# Mutating a minibinder against an HPr family phosphocarrier protein

The target is an HPr family phosphocarrier protein from a Clostridiaceae bacterium.

Target sequence: MQRCQILLSSIERVKNFVRLVNQYPGQISIVSGPYVVDAKSIMGIFSLNLNEPVTVEMRDDVPAELMERLAPFSICQNNPDQQA

Starting binder: NNEEEESNEKLFRFALKYISKIKDFVREYREKRGGPRERFPEFKEEILEEIEREFSDDEEKEEMKDFIYFLFEELAKELN

Backbone model:
Amino acid sequence: MQRCQILLSSIERVKNFVRLVNQYPGQISIVSGPYVVDAKSIMGIFSLNLNEPVTVEMRDDVPAELMERLAPFSICQNNPDQQA
Amino acid sequence: NNEEEESNEKLFRFALKYISKIKDFVREYREKRGGPRERFPEFKEEILEEIEREFSDDEEKEEMKDFIYFLFEELAKELN
């Protein structure tokens, strides 16, 4: 499982993020505090407090390419498979 | 710089408001005849008209309308 911390604090970011994750198969979730929602669900995403960073969790059936394409949304997180 | 930050915050606040209206609409029509999808075109138009009244800047209007079109496309997928 791979994780990436992102910030979705504008409608453009939310729109682009949802379009991106919907291009990939596999289970992708967003975690914010005690809440876990389907990253492919726009209603689920908007149930979260998007003014603070949230964590994207990608199961093993998600192509690794998605992690790289999340970089524009990332705040302070390195790819877990890369050296600092 | 303050104007861009105020515009982004304004757009996000209104987006949350429209999302809340959409959630209420879906819940309400789930319990009624025809379901929510039959009313999507009329409800979407109501929101688009509200955007025309609430925003004077053409760039903000277009961004918000594009977001609303996107939302209804995604909703149609979720409610199938």
């Amino acid at each position: 499982m791979q994780r990436c911390q992102i910030l979705l604090s504008s409608i453009e970011r939310v729109k682009n993020f949802v379009r991106l994750v919907n291009q990939y198969p596999g289970q992708i979730s967003i975690v914010s505090g005690p809440y876990v929602v389907d990253a492919k669900s726009i209603m689920g995403i908007f149930s979260l407090n998007l003014n603070e960073p949230v964590t994207v969790e990608m199961r093993d059936d998600v192509p690794a390419e998605l992690m790289e394409r999340l970089a524009p949304f990332s705040i302070c997180q390195n790819n877990p498979d890369q050296q600092a | 710089n303050n104007e861009e930050e105020e515009s982004n915050e304004k757009l996000f606040r209104f987006a949350l408001k429209y999302i809340s209206k959409i959630k209420d609409f879906v819940r309400e029509y789930r319990e009624k005849r025809g379901g929510p999808r039959e009313r999507f075109p009329e409800f979407k138009e109501e929101i688009l008209e509200e955007i025309e009244r609430e925003f004077s800047d053409d760039e903000e209007k277009e961004e918000m309308k594009d977001f609303i079109y996107f939302l209804f496309e995604e909703l149609a997928k979720e409610l199938n």

All structures and binding changes described here are computed predictions, not measurements.

## E63K/L71F

The E63K/L71F change seems to help predicted binding greatly. Both positions lie in binder helix 3. E63 rests on target I11, close to the like charge of target E12; K63 only grazes I11 but presumably relieves the repulsion. F71 keeps leucine's contacts with target I42 and F46, and its larger ring may fill this hydrophobic patch better. Binder L11 also gains contact with target I11. Neither mutation can be credited alone, and both are carried forward.

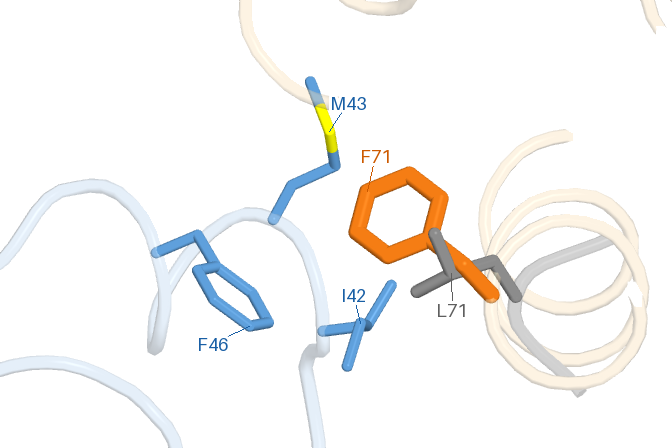
L71F beside target I42, M43 and F46, with the old side chain gray, the new one orange and target residues blue. These views use one predicted model apiece and draw its polar contacts as dashes; the text goes by what most predictions agree on, which may be fewer bonds.

## F12E/I19Y

The F12E/I19Y variant is predicted to bind far less tightly than the best design so far. In binder helix 1, F12 spans target S9, S10, I11, F46 and L50, whereas glutamate finds no lasting partner. Y19 retains target F46 and adds M43, but binder L16 and K23 lose contacts. Removing a ring from a largely nonpolar surface is a likely cost, though the bulkier Y19 may contribute.

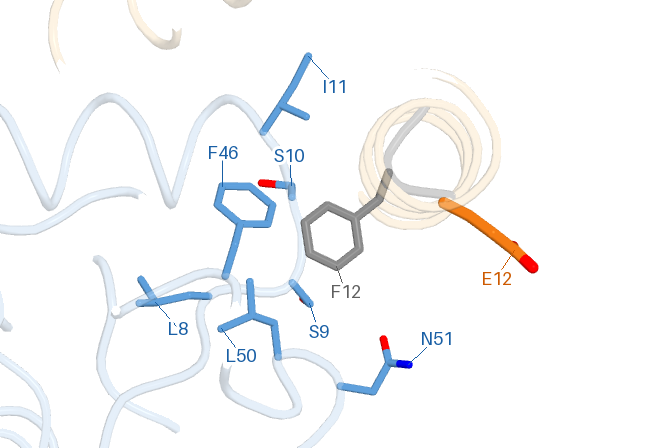
F12E with target residues including S9, S10, I11, F46 and L50.

## L11I/E78L

Upon L11I/E78L, the complex is expected to form less readily. Binder position 11, in helix 1, touches target I11 with either side chain. E78, in binder helix 3, hydrogen-bonds to target S41 and the backbone of I42 and M43. A carboxylate suits such a site, where a helix begins and backbone NH groups need partners. Leucine keeps the packing but none of these bonds, which probably explains the decline.

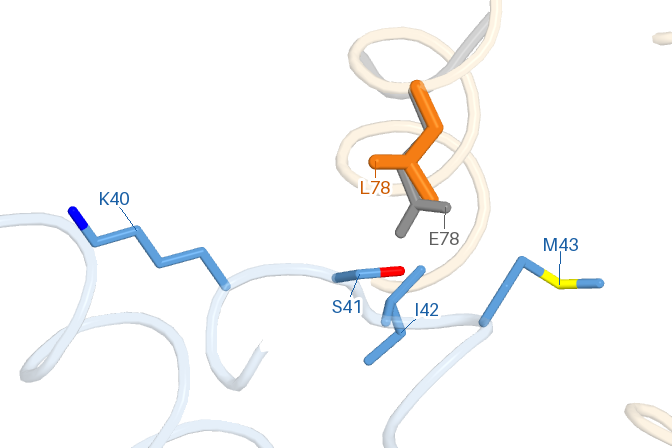
E78L beside target K40, S41, I42 and M43.

## A15G/E78Q

Against the best design so far, A15G/E78Q is computed to be weaker. Binder Q78 still bonds to target S41 and the M43 backbone, but gives up the charge and the bond to I42. In binder helix 1, G15 skims target I11 as alanine does, while binder M64 gains contact there. Either poorer hydrogen bonding or glycine's tendency to destabilize helices could be responsible.

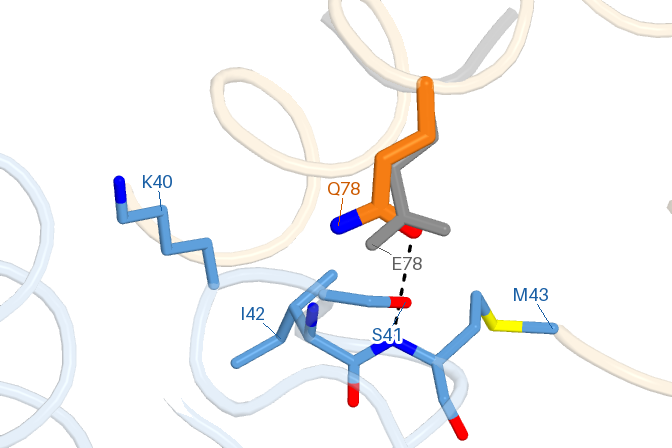
E78Q beside target K40, S41, I42 and M43.

## K23V/E74M

The binder is altered by K23V/E74M, and its modelled grip loosens. K23, in binder helix 1, lies against target M43 and F46 and hydrogen-bonds to the F46 backbone; valine retains only M43. In binder helix 3, M74 meets target V18 and I42 just as glutamate does. The contacts point toward the loss of lysine's reach and amino group, without clearing E74M.

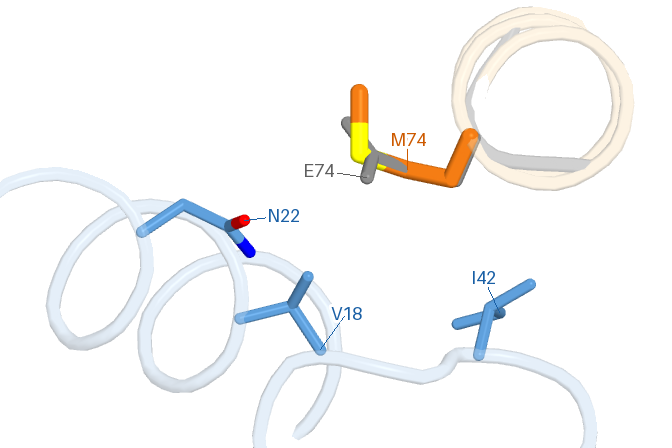
E74M beside target V18, N22 and I42.

## K63Q/F70T

Predicted binding with K63Q/F70T worsens sharply. Binder position 63 remains at the fringe of target I11. F70, in binder helix 3, covers target K15 and V18; threonine keeps K15 and hydrogen-bonds to R19, but leaves V18. That bond and a new contact between binder N8 and target S10 apparently cannot replace the ring's broad nonpolar face.

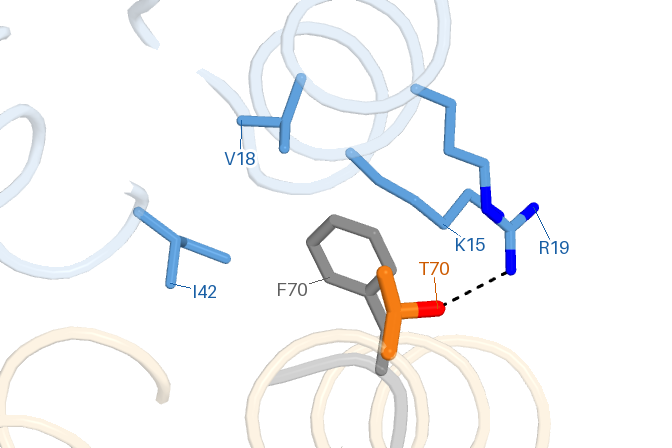
F70T beside target K15, V18, R19 and I42.

## K23L/L75V

The K23L/L75V change seems to hurt predicted binding. Like valine, leucine at binder position 23 touches target M43 but loses both the packing and the hydrogen bond with F46. V75, in binder helix 3, preserves the contact with target M43, so the missing lysine is the likelier cause.

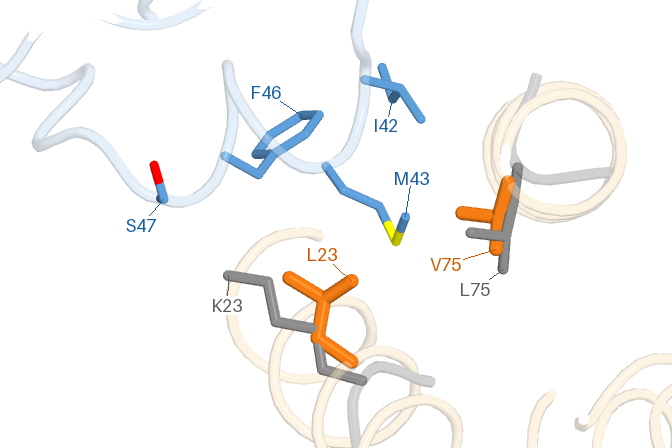
K23L/L75V beside target I42, M43, F46 and S47.

## P36T/L75V

The P36T/L75V variant may well bind about as tightly as the best design so far, according to the prediction. Binder loop position 36 has no persistent target contact either way, and V75 still meets target M43. New contacts from binder N8 to target S10 and binder V26 to target M43 bring no evident benefit. Unless the mutations offset each other, both are tolerated, but neither is carried forward.

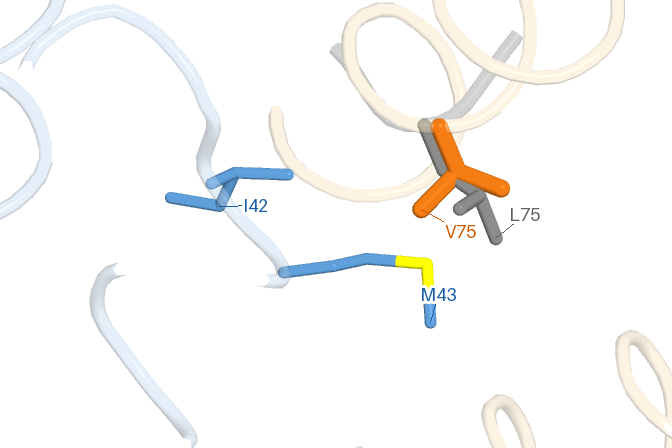
L75V beside target I42 and M43.

## L11F/F70V

Upon L11F/F70V, the complex is predicted to form far less readily. Beforehand, binder L11 touches target I11, and binder F70 covers target K15 and V18. The variant cannot be placed reliably on the target, so its contacts offer no explanation. The result fits a need for bulk at position 70, though crowding by F11 is also possible.

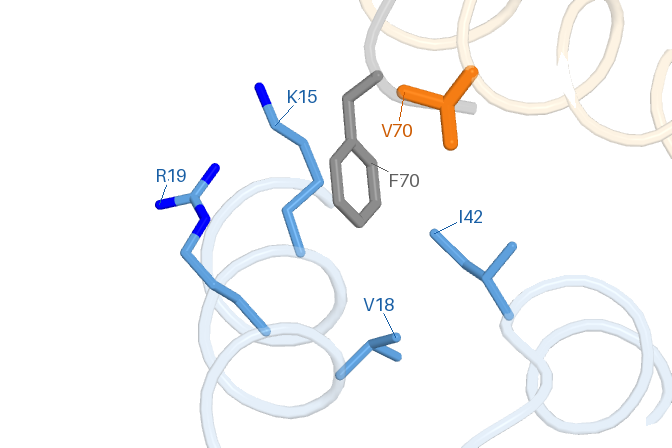
F70V with target K15, V18, R19 and I42.

## K23L/E78Y

Compared with the best design so far, K23L/E78Y is modelled as weaker. Binder L23 loses target F46 and scarcely reaches M43. Binder Y78 bonds to the backbone of target K40, in place of glutamate's bonds to S41, I42 and M43. Two polar anchors change together, and either may account for the loss.

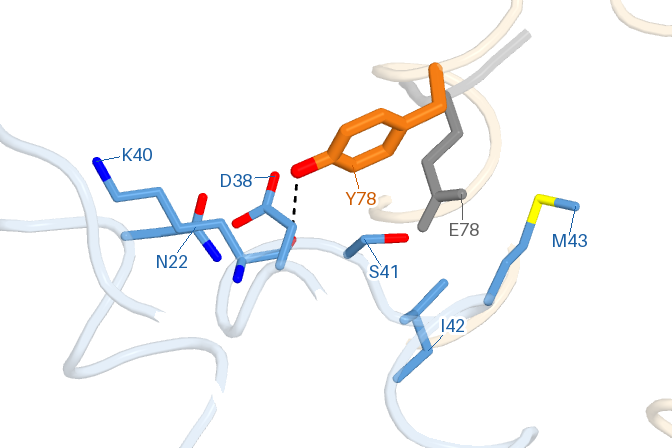
E78Y with target residues including K40, S41, I42 and M43.

## E74D/E78D

Altering the binder by E74D/E78D greatly loosens its predicted grip. Both side chains keep their charge but shorten by one methylene. D74 leaves target V18 and bonds to the I42 backbone, while D78 loses its hydrogen bonds and merely brushes target S41. Binder K23 also lets go of target F46. Charge alone appears insufficient without the reach to position it.

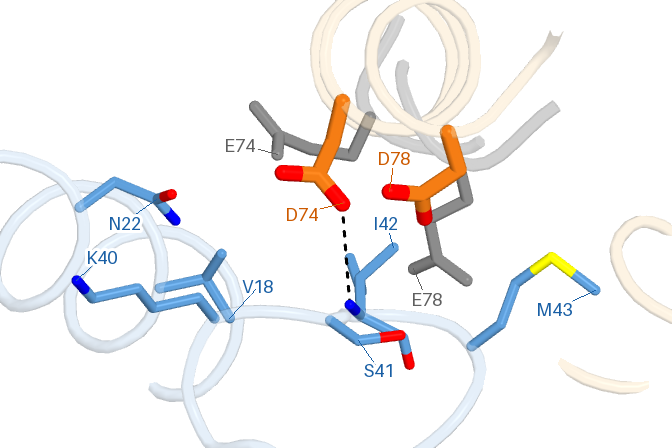
E74D/E78D with target residues including V18, S41, I42 and M43.

## F70L/E78D

Computed binding with F70L/E78D worsens. Binder L70 keeps target K15 but trades V18 for I42, and binder D78 makes no sustained contact. Packing shifts elsewhere, with gains at binder I22 and F67 and losses at K23, E74 and L75. Aspartate again looks too short, although its effect cannot be separated from that of losing the ring.

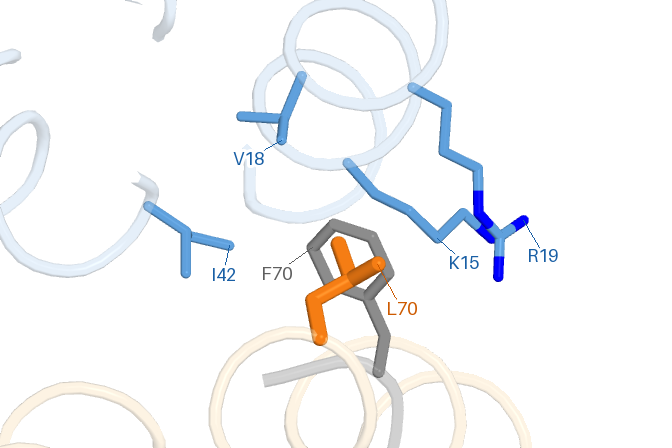
F70L beside target K15, V18, R19 and I42.

## F12D/D66E

The F12D/D66E change seems to hurt modelled binding. Binder D12 touches target S10 and bonds to the I11 backbone, but abandons S9, F46 and L50. In binder helix 3, E66 preserves aspartate's salt bridge to target K15. Binder A15, F70 and E74 gain contacts, while L11 loses its own. With the salt bridge intact, lost aromatic packing at position 12 is the more plausible cause.

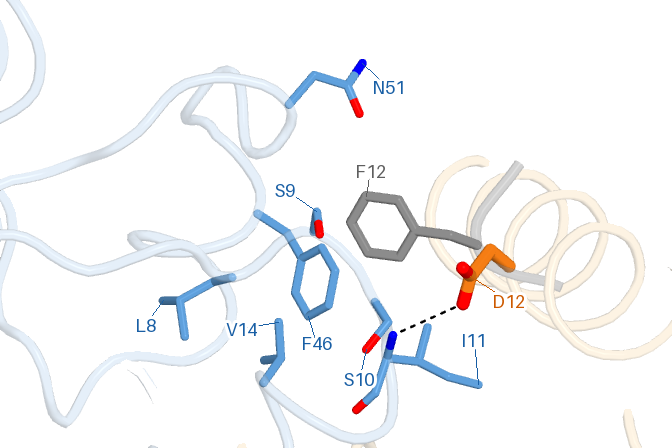
F12D with target residues including S9, S10, I11 and F46.

## K63F/M64V

The K63F/M64V variant is expected to bind far less tightly than the best design so far. In binder helix 3, K63 and M64 only graze target I11; F63 does no more, and V64 falls out of contact. Binder L11 and K23 lose their packing against target I11 and F46, respectively. These modest changes do not fully explain so large a drop. Losing a positive charge near target E12, or disturbing the binder's own packing, may contribute.

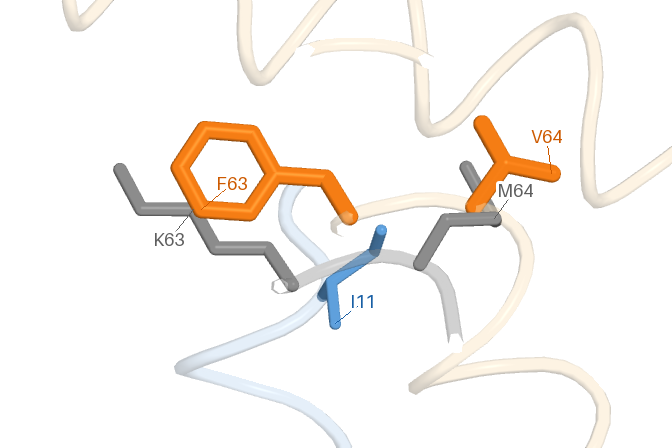
K63F/M64V beside target I11.

## E74F/L75V

Upon E74F/L75V, the modelled complex forms far less readily. Binder F74 keeps target V18 and I42 and adds N22, while V75 stays on target M43. Binder F70 gains target I42, but binder E78 loses its bond to the target M43 backbone. Because L75V appears tolerated alongside P36T, suspicion falls on F74, whose bulk may disturb neighboring hydrogen bonds.

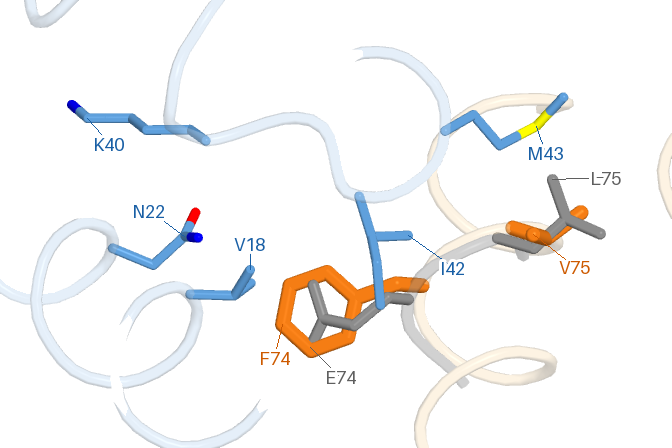
E74F/L75V with target residues including V18, N22, I42 and M43.

## N1S/G35L

Against the best design so far, N1S/G35L is computed to be stronger. Both positions lie in binder loops and have no stable target contact before or after, so the contacts do not explain the gain. An indirect effect on the binder's conformation is possible. Both mutations are carried forward.

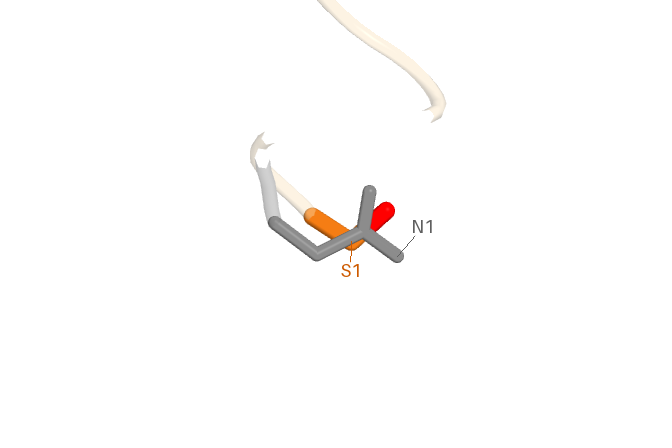
N1S, with no target residue close enough to be drawn.

## N1S/G35L/E63K/L71F

The best design overall combines N1S/G35L with E63K/L71F. It is predicted to bind far better than the starting binder, and its interface is modelled with confidence.

Final binder: SNEEEESNEKLFRFALKYISKIKDFVREYREKRGLPRERFPEFKEEILEEIEREFSDDEEKEKMKDFIYFFFEELAKELN

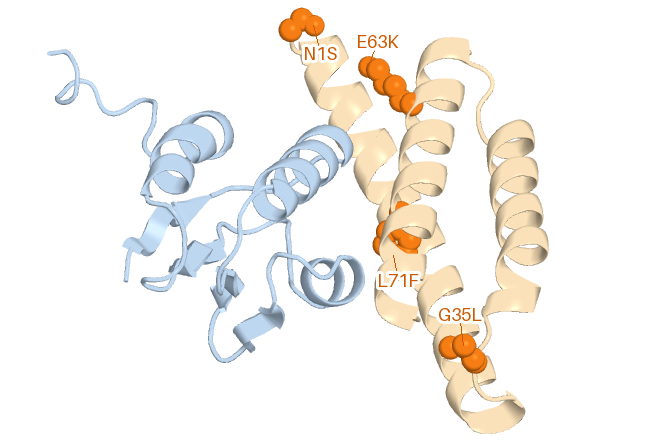
The whole final complex, with the target pale blue, the binder pale orange and side chains that differ from the start as orange spheres.

## What this target wants from a binder

The predictions favor a broad, aromatic-rich face. Binder F12 covers target S9, S10, I11 and L50; F70 covers target K15, V18 and R19; and F71 meets target I42, M43 and F46. Binder L11, L16, I19, F67 and L75 complete the nonpolar surface, with valine apparently acceptable at 75.

Around this face, they favor polar side chains that reach their partners: binder E78 for target S41 and the I42 and M43 backbone, binder K23 for the target F46 backbone, and an acid at binder position 66 for target K15. Glutamate remains the preferred residue at binder position 74, as does lysine at 63, though neither is tested alone.

Variants that put an acid at binder position 12, shrink F70, make position 23 aliphatic, or replace E74 or E78 are all predicted to bind less well, as is K63F/M64V. Since every variant carries paired mutations, the firmest advice comes from the recurring patterns: keep the rings at 12 and 70, and keep the length and hydrogen bonding of K23 and E78.